User: The target is Ribonuclease P protein component 4 from Cuniculiplasma.

Target sequence: MKPNKNETRNVALKRIDYLYNLMNSESVVPKSEIVKQIEKLSVRFDITLSKNIKRSYCKNCKYPYEHNYRLRIKKGKVLVTCLNCNNIRRFDISH

Starting nanobody, numbered sequentially: DVQLVESGGGLVQPGGSLRLSCAASESLKGILLLAWYRQGPGEQRELVAVISLGEPQDYADSVKGRFTISRDNAKNMVYLLMSNLRPEDTAVYYCNRDEDGPWGQGTQVTVSS

Here is the predicted structure of the unmutated complex.
């Protein structure tokens, strides 16, 4: 018995939502591990993560931004610096 | 995706103040960045202020010290408090979360004696 592709993908989507809520709550699970699980599900099931999820953590160290980042406007773009690993991410919010 | 509706614009004299509001159709919790933009007559839209989910915020040099961005996640609102307004602040002001989102109608601010 095999679930069809849509059923397994729907389970993965629900798992991603659960993990995202766990990431934003108090938890004993290291938050970088939660982020890595979200990314693993996204790749495995070809799921495009929502902007809320994609923008909630540092792509370099996989740690949630939370309160560990700096924000600057430069050249019409927003720069977000992760204070955990000092990686700088540019958000082009003009278009 | 979240819809953002701007309001609070109007006609003010130079040196005056206005508070713009941006009402979200959904919870703002989980939205890392929210920003105000403006587009003056014959000009390109420019970033004015940005606020993050936490406390960090920043401003374009042209408005630093005069404008204050804030967010109220419980009310799903973003605000722009504009003080000491100048004629060059005349523009349609827009609220948006990212580069891909649709733009609202904006709210007109006119600074004129």
């Amino acid at each position: 018995m095999k679930p069809n592709k849509n059923e397994t993908r729907n389970v993965a989507l629900k798992r991603i939502d659960y993990l995202y809520n766990l990431m934003n709550s108090e938890s004993v699970v290291p938050k970088s591990e939660i982020v890595k699980q979200i990314e693993k599900l996204s790749v495995r099931f070809d799921i495009t993560l929502s902007k809320n999820i994609k923008r909630s953590y540092c792509k370099n160290c996989k740690y949630p931004y939370e309160h560990n980042y700096r924000l600057r406007i430069k050249k019409g773009k927003v720069l977000v610096t992760c204070l955990n690993c000092n990686n700088i991410r540019r958000f082009d919010i003009s278009h | 995706d979240v819809q953002l509706v701007e309001s609070g614009g109007g006609l003010v004299q130079p040196g005056g103040s206005l508070r713009l509001s941006c009402a979200a159709s959904e919870s703002l919790k989980g939205i890392l960045l929210l920003a105000w933009y403006r587009q003056g007559p014959g000009e390109q839209r420019e970033l004015v202020a940005v606020i993050s989910l936490g406390e960090p915020q920043d401003y374009a040099d042209s408005v630093k010290g005069r404008f204050t961005i804030s967010r109220d996640n419980a009310k799903n609102m973003v605000y722009l408090l504009m003080s000491n307004l100048r004629p060059e602040d005349t523009a349609v002001y827009y609220c948006n979360r990212d580069e891909d989102g649709p733009w609202g109608q904006g709210t007109q601010v006119t600074v004129s004696s």

Advisor: Every structure and outcome here is a model's prediction, with no experimental test behind it.

User: Do Asp100Ser and Gly101Lys in CDR3 reduce the binder's affinity for the target?

Advisor: Yes, predicted affinity falls. Ser100 reaches the target's His95, but the salt bridge from Asp100 to target Lys51 goes, as does the one from binder Asp98. Lys101 finds no lasting partner. Removing an acid and adding a base near a lysine may be the cost. The starting design remains the incumbent, the best so far.

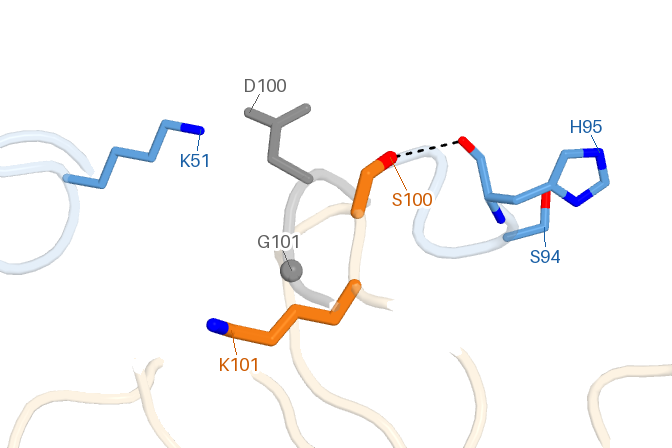
Asp100Ser and Gly101Lys with target Lys51, Ser94 and His95; old side chains are gray, new ones orange and target residues blue. The close-ups each come from a single predicted structure, whose polar contacts are dashed; only those that persist from model to model count as bonds in the text.

User: Assess whether Val50Thr with Gly54Ser, in CDR2, is likely to gain or lose affinity.

Advisor: Likely to lose a great deal, and no reliable complex emerges. Val50 rests on the target's Leu71, Ile73 and Val78, a nonpolar strand surface that probably suits a hydroxyl poorly. Gly54 hydrogen-bonds through its backbone to target Tyr69, so either replacement could be responsible.

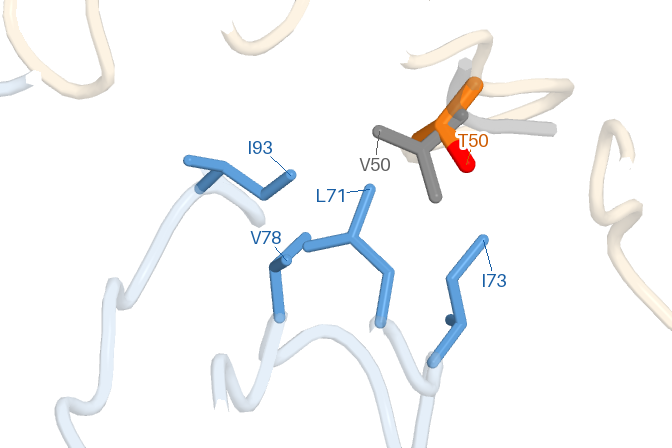
Val50Thr with target Leu71, Ile73 and Val78.

User: Is the interaction likely to be reinforced by Asp58Asn in CDR2 and Glu99Val in CDR3?

Advisor: No, likely undermined. Asp58 lies against target Arg72 and Ile73 and hydrogen-bonds to the Ile73 backbone; Asn58 only touches Ile73. Val99 keeps contact with target Ile93 and adds Ser94, but the binder's Val50 and Pro56 lose packing, suggesting that CDR2 sits less snugly.

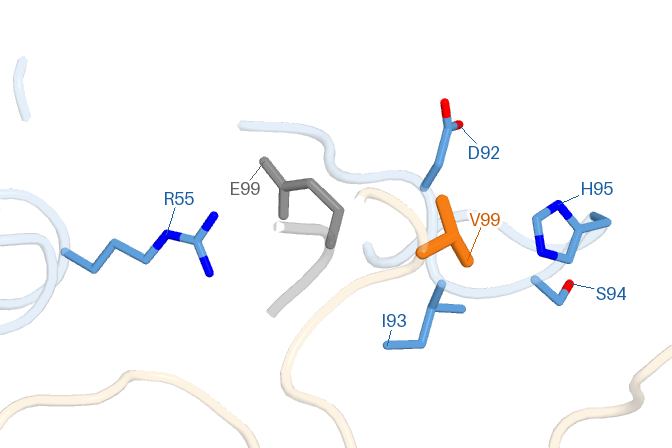
Glu99Val with target Ile93, Ser94 and His95.

User: Do Ile51Trp and Tyr59Glu in CDR2 reduce affinity?

Advisor: Yes, the predicted drop is large, with no dependable binding geometry. The original residues only graze target Leu71 and Ile73, so their contacts explain little. A bulky ring or a new charge may disturb the nanobody's own structure.

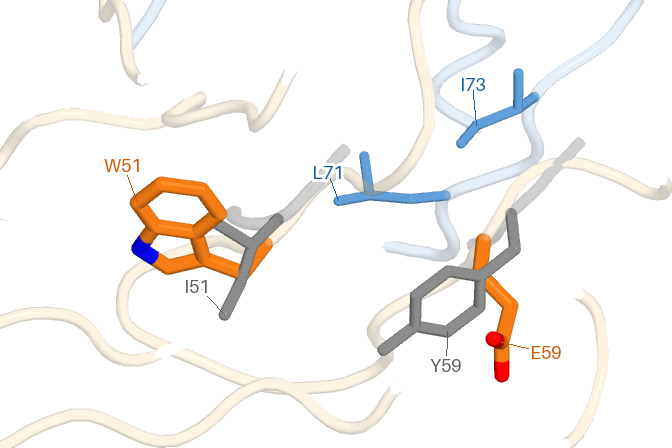
Ile51Trp and Tyr59Glu with target Leu71 and Ile73.

User: Assess Gly30Thr in CDR1, together with Gly54Pro, Tyr59Phe and Asp100Ile.

Advisor: Likely to lose affinity. Thr30 gains a backbone hydrogen bond to target Asn52, and Phe59 still just brushes Ile73. Pro54 meets target His67, while the backbone bond to Tyr69 passes to binder Leu53. Ile100 gives up the salt bridge to target Lys51, a plausible cost, though it is not isolated.

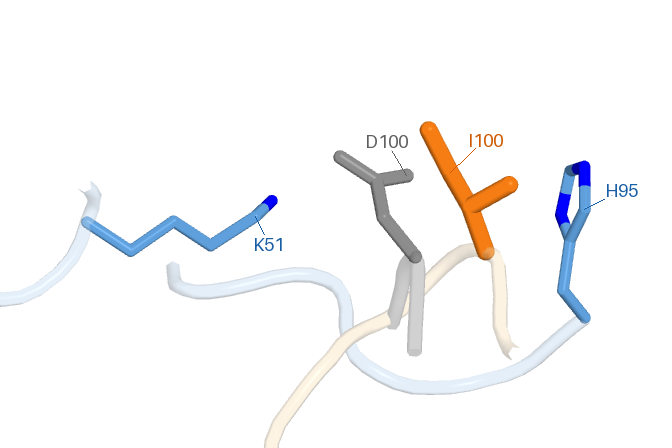
Asp100Ile with target Lys51 and His95.

User: Is the interaction likely to be reinforced by Gly30Ala, Ala35Leu, Val50Pro and Gly101Thr?

Advisor: No, likely badly undermined; the binder cannot be placed with confidence. Of these residues, only Val50 has substantial contacts, with target Leu71, Ile73 and Val78. Proline could distort the strand carrying it, although the larger Leu35 might also crowd the binder.

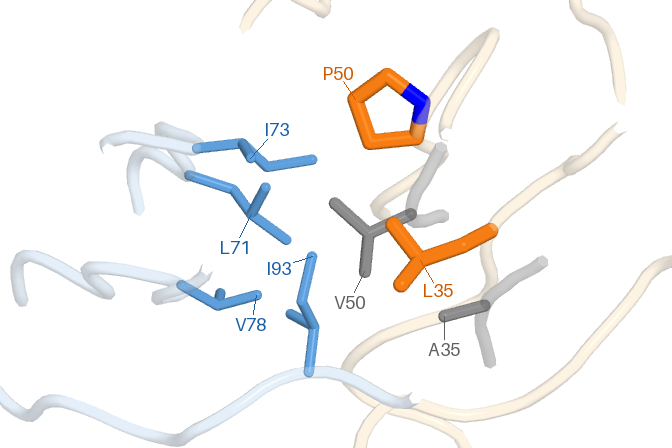
Val50Pro and Ala35Leu with target Leu71, Ile73, Val78 and Ile93.

User: Do Lys29Ser in CDR1 and Pro56Ile in CDR2 reduce affinity?

Advisor: No, they are predicted to raise it, and this design becomes the incumbent. Ile56 lies on target Tyr69 and Leu71 just as proline does, and its branched side chain may cover them better. Ser29 drops a faint contact with target Asn52 and removes a positive charge near a basic helix. Either could help.

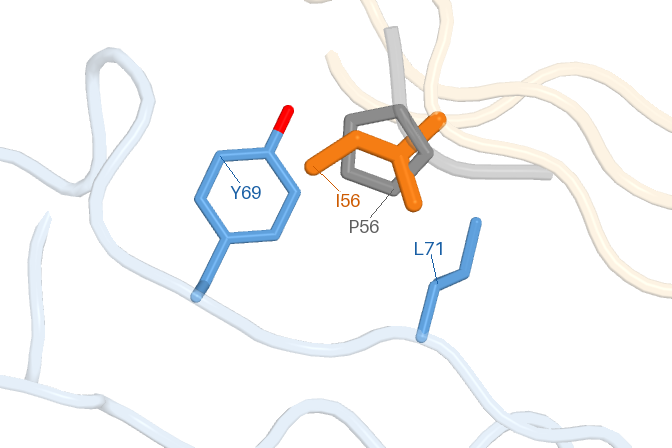
Pro56Ile with target Tyr69 and Leu71.

User: Assess Asn96Arg with Glu99Ser, both in CDR3.

Advisor: Likely to gain affinity, so both are carried forward. Asn96 has no stable contact, whereas the longer Arg96 hydrogen-bonds to the backbone of target Ile93 and His95. Position 99 moves from target Ile93 and Ser94 to Lys51. The binder's Leu32 and Leu33 also gain packing, and together these changes seem to outweigh losing Asp98's salt bridge to Lys51.

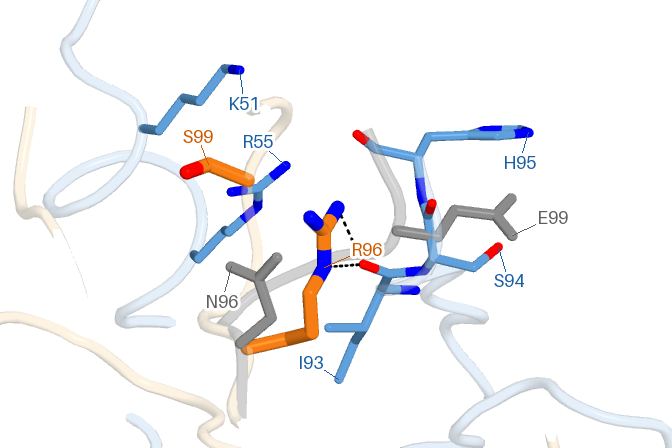
Glu99Ser and Asn96Arg with target Lys51, Ile93 and His95, the old binder laid onto the new pose.

User: Is the interaction likely to be reinforced by Leu32Phe in CDR1 and Asp100Lys?

Advisor: No, likely left about as is, and the incumbent stays. Phe32 keeps target Tyr65 and Phe91, trading Arg55 for Tyr69 and Val80. Position 100 rests against target His95 with either charge. The aspartate has no salt bridge in this incumbent, which may explain why reversing its charge is tolerated.

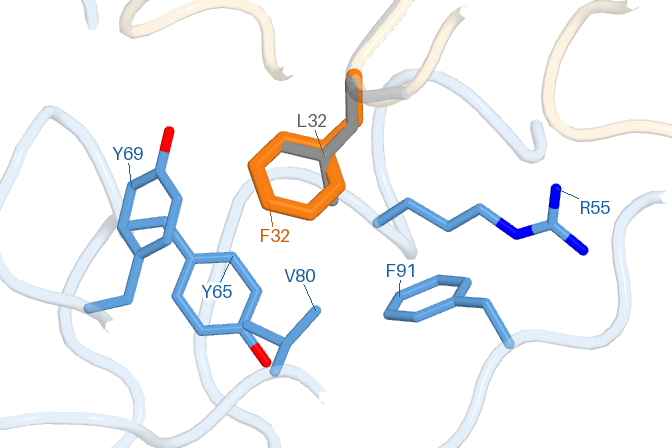
Leu32Phe with target Arg55, Tyr65, Tyr69, Val80 and Phe91.

User: Do Ser52Val, Asp58Thr, Arg96Leu and Asp98Asn reduce affinity?

Advisor: Yes, sharply in the prediction, which yields no trustworthy complex. Each alters a polar contact with the target: Ser52 bonds to Tyr69, Asp58 to the Ile73 backbone, Arg96 to the tail's backbone, and Asp98 forms a salt bridge with Arg55. Their separate costs are unknown.

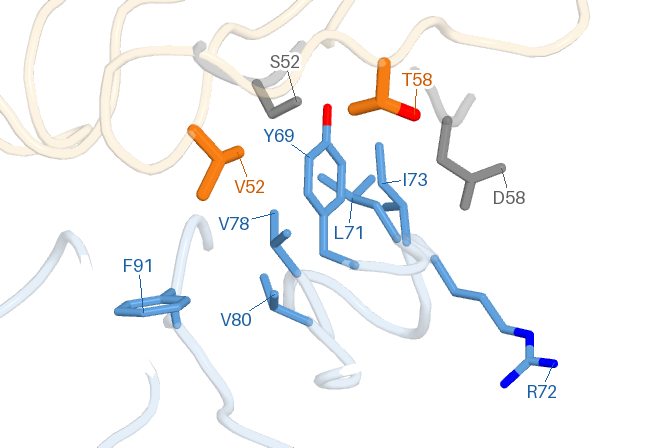
Asp58Thr and Ser52Val with target Tyr69, Arg72 and Ile73.

User: Assess Ile56Thr with Arg97Asn in CDR3.

Advisor: Likely to lose a lot of affinity. The smaller, polar Thr56 keeps target Leu71 but leaves Tyr69, and Asn97 loses arginine's hydrogen bond to target Asn52. The binder's Asp100 and Gly101 also let go of target His95. Both loops appear to loosen.

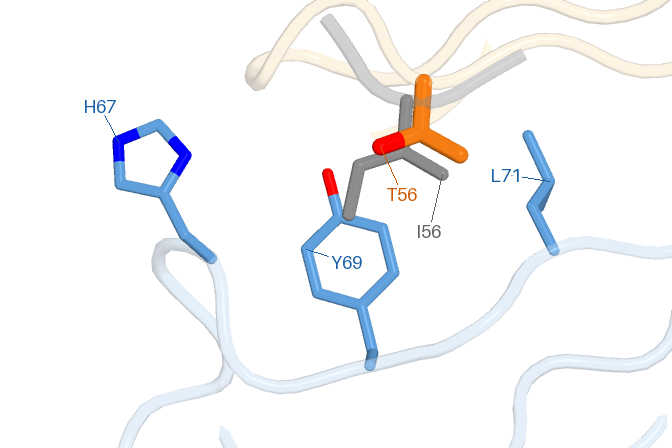
Ile56Thr with target His67, Tyr69 and Leu71.

User: Is the interaction likely to be reinforced by Asp58Asn with Ser99Val?

Advisor: No, likely severely undermined, with no convincing placement. Asparagine lacks the charge that may favor Asp58 beside target Arg72, and valine puts a nonpolar branch where Ser99 meets target Lys51. Asn58 and Val99 also appear together in an earlier losing design, so they remain inseparable.

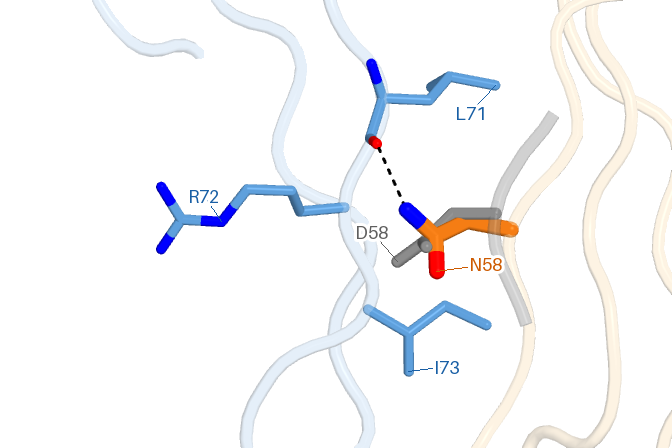
Asp58Asn with target Leu71, Arg72 and Ile73.

User: Do Leu32Phe, Asp58Asn, Arg96Asn and Asp98Ile reduce affinity?

Advisor: Yes, a reduction is predicted. Phe32 exchanges target Phe91 for Tyr69, and Asn58 bonds to the backbone of Leu71 instead of Ile73. Asn96 loses the bonds to the target's tail. Ile98 reaches target Val78 and Phe91 but forfeits the Arg55 salt bridge. The new packing apparently fails to repay the lost polar contacts.

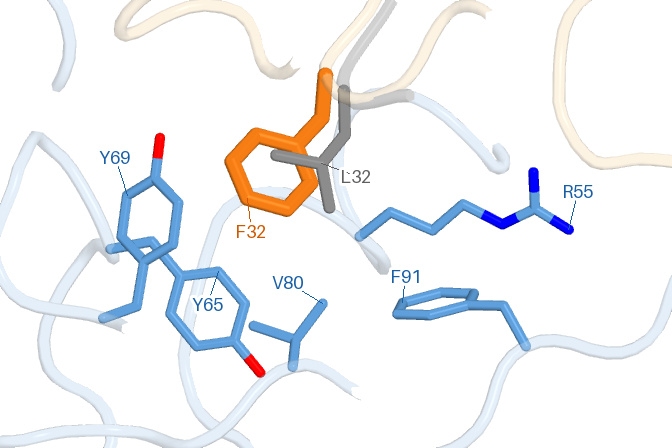
Leu32Phe with target Arg55, Tyr65, Tyr69 and Phe91.

User: Assess Leu32Phe, Leu33Trp, Glu55Gly and Asp100Lys together.

Advisor: Likely to gain affinity, making this the incumbent. Phe32 lies on target Tyr65, Tyr69 and Val80. Trp33 keeps Val78 and Phe91 while leaving Leu71 and Ile93, and the binder's framework Leu47 gains target Gly76, Lys77 and Val78. Lys100 moves from target His95 to bond with Lys51 through its own backbone.

Phe32 and Lys100 alone make little difference, so the gain seems to need Trp33, Gly55 or both. Position 55 has no steady contact before or after, making tryptophan's broad ring on nonpolar residues the more direct explanation.

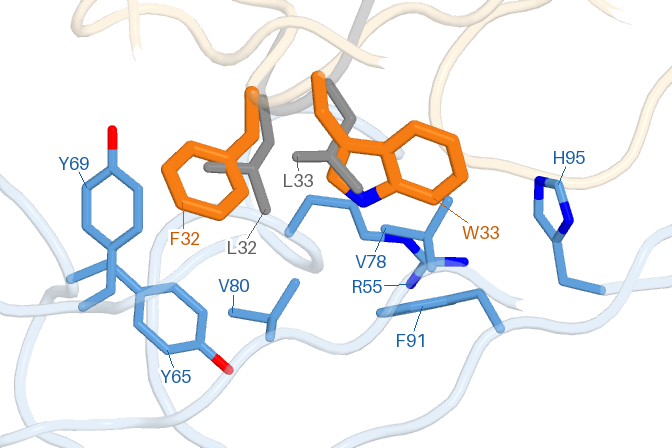
Leu33Trp and Leu32Phe with target Tyr65, Tyr69, Val78, Val80 and Phe91.

User: Is the interaction likely to be reinforced by Phe32Glu, Asp58Tyr, Arg96Lys and Lys100Tyr?

Advisor: No, likely greatly undermined, and no credible complex forms. Glutamate brings charge to the patch of target Tyr65, Tyr69 and Val80, while Tyr58 replaces a small acid at the strand edge with a bulky ring. These seem likelier causes than changing Arg96, now hardly touching target Ile93, or Lys100, which binds through its backbone.

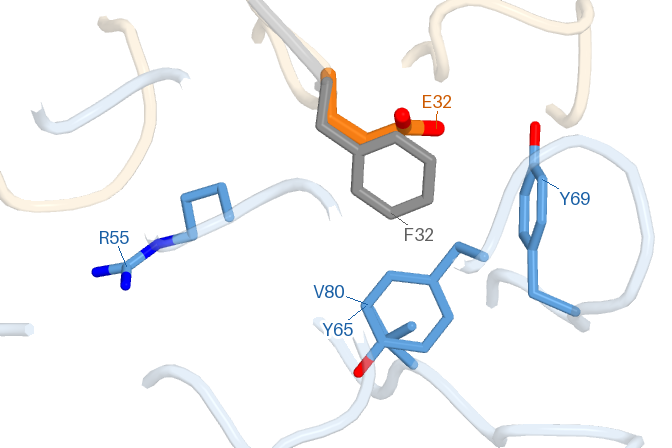
Phe32Glu with target Tyr65, Tyr69 and Val80, the variant laid onto the earlier design's pose.

User: Do Gly30Ser and Phe32Ile reduce affinity?

Advisor: No, predicted affinity is about the same, so the incumbent stays. Ser30 turns a glancing contact into backbone hydrogen bonds with target Tyr20 and Asn52. Ile32 leaves the tyrosine patch for target Asn52 and Ser56, while binder Trp33 shifts from Val78 to Arg55, Tyr69 and Leu71. The exchanges seem to balance.

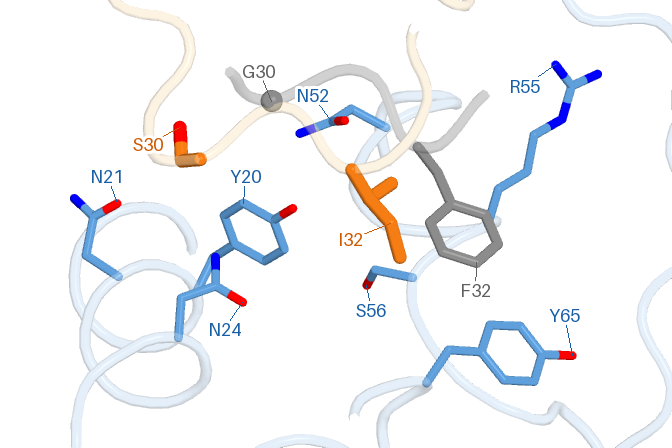
Phe32Ile and Gly30Ser with target Tyr20, Asn52, Ser56 and Tyr65.

User: Which design is best overall, and what does this target want from a binder?

Advisor: The best carries Lys29Ser, Leu32Phe, Leu33Trp, Glu55Gly, Pro56Ile, Asn96Arg, Glu99Ser and Asp100Lys. It is predicted to bind far better than the start, with a confidently modelled interface.

Its sequence is: DVQLVESGGGLVQPGGSLRLSCAASESLSGIFWLAWYRQGPGEQRELVAVISLGGIQDYADSVKGRFTISRDNAKNMVYLLMSNLRPEDTAVYYCRRDSKGPWGQGTQVTVSS

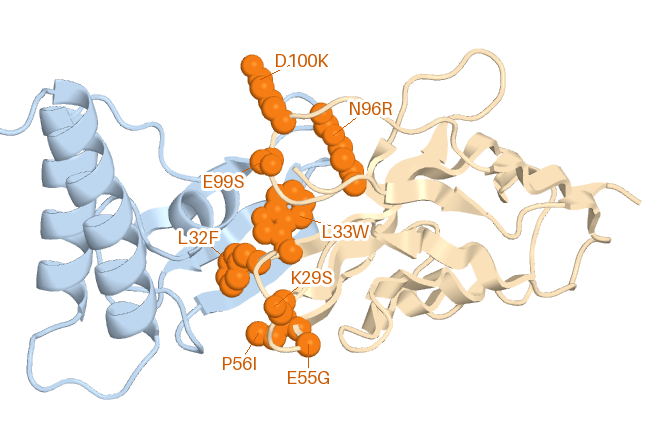
The whole final complex, with the target pale blue, the binder pale orange and side chains that differ from the start as orange spheres.

The predictions favor nonpolar cover for the target's strands: binder Leu47 and Val50 around Ile73 and Val78, Ile56 on Tyr69 and Leu71, and Trp33 on Val78 and Phe91. Binder position 32 accommodates leucine, phenylalanine or isoleucine, depending on its neighbors.

Around that surface they favor polar partners: binder Ser52 for target Tyr69, and Asp58 for Arg72 and the Ile73 backbone. Against the target's helix, binder Arg97 meets Asn52, Asp98 meets Arg55, and Ser99 meets Lys51. Arg96 arrives with a gain but later has little contact, and position 100 tolerates lysine once its salt bridge is gone.

They argue against polar residues or proline at binder position 50, threonine at 56, charge at 32, and replacing Gly54, Asp58, Arg97 or Asp98. Every design with such a change fares worse, though each also carries other replacements, so these cautions are inferences.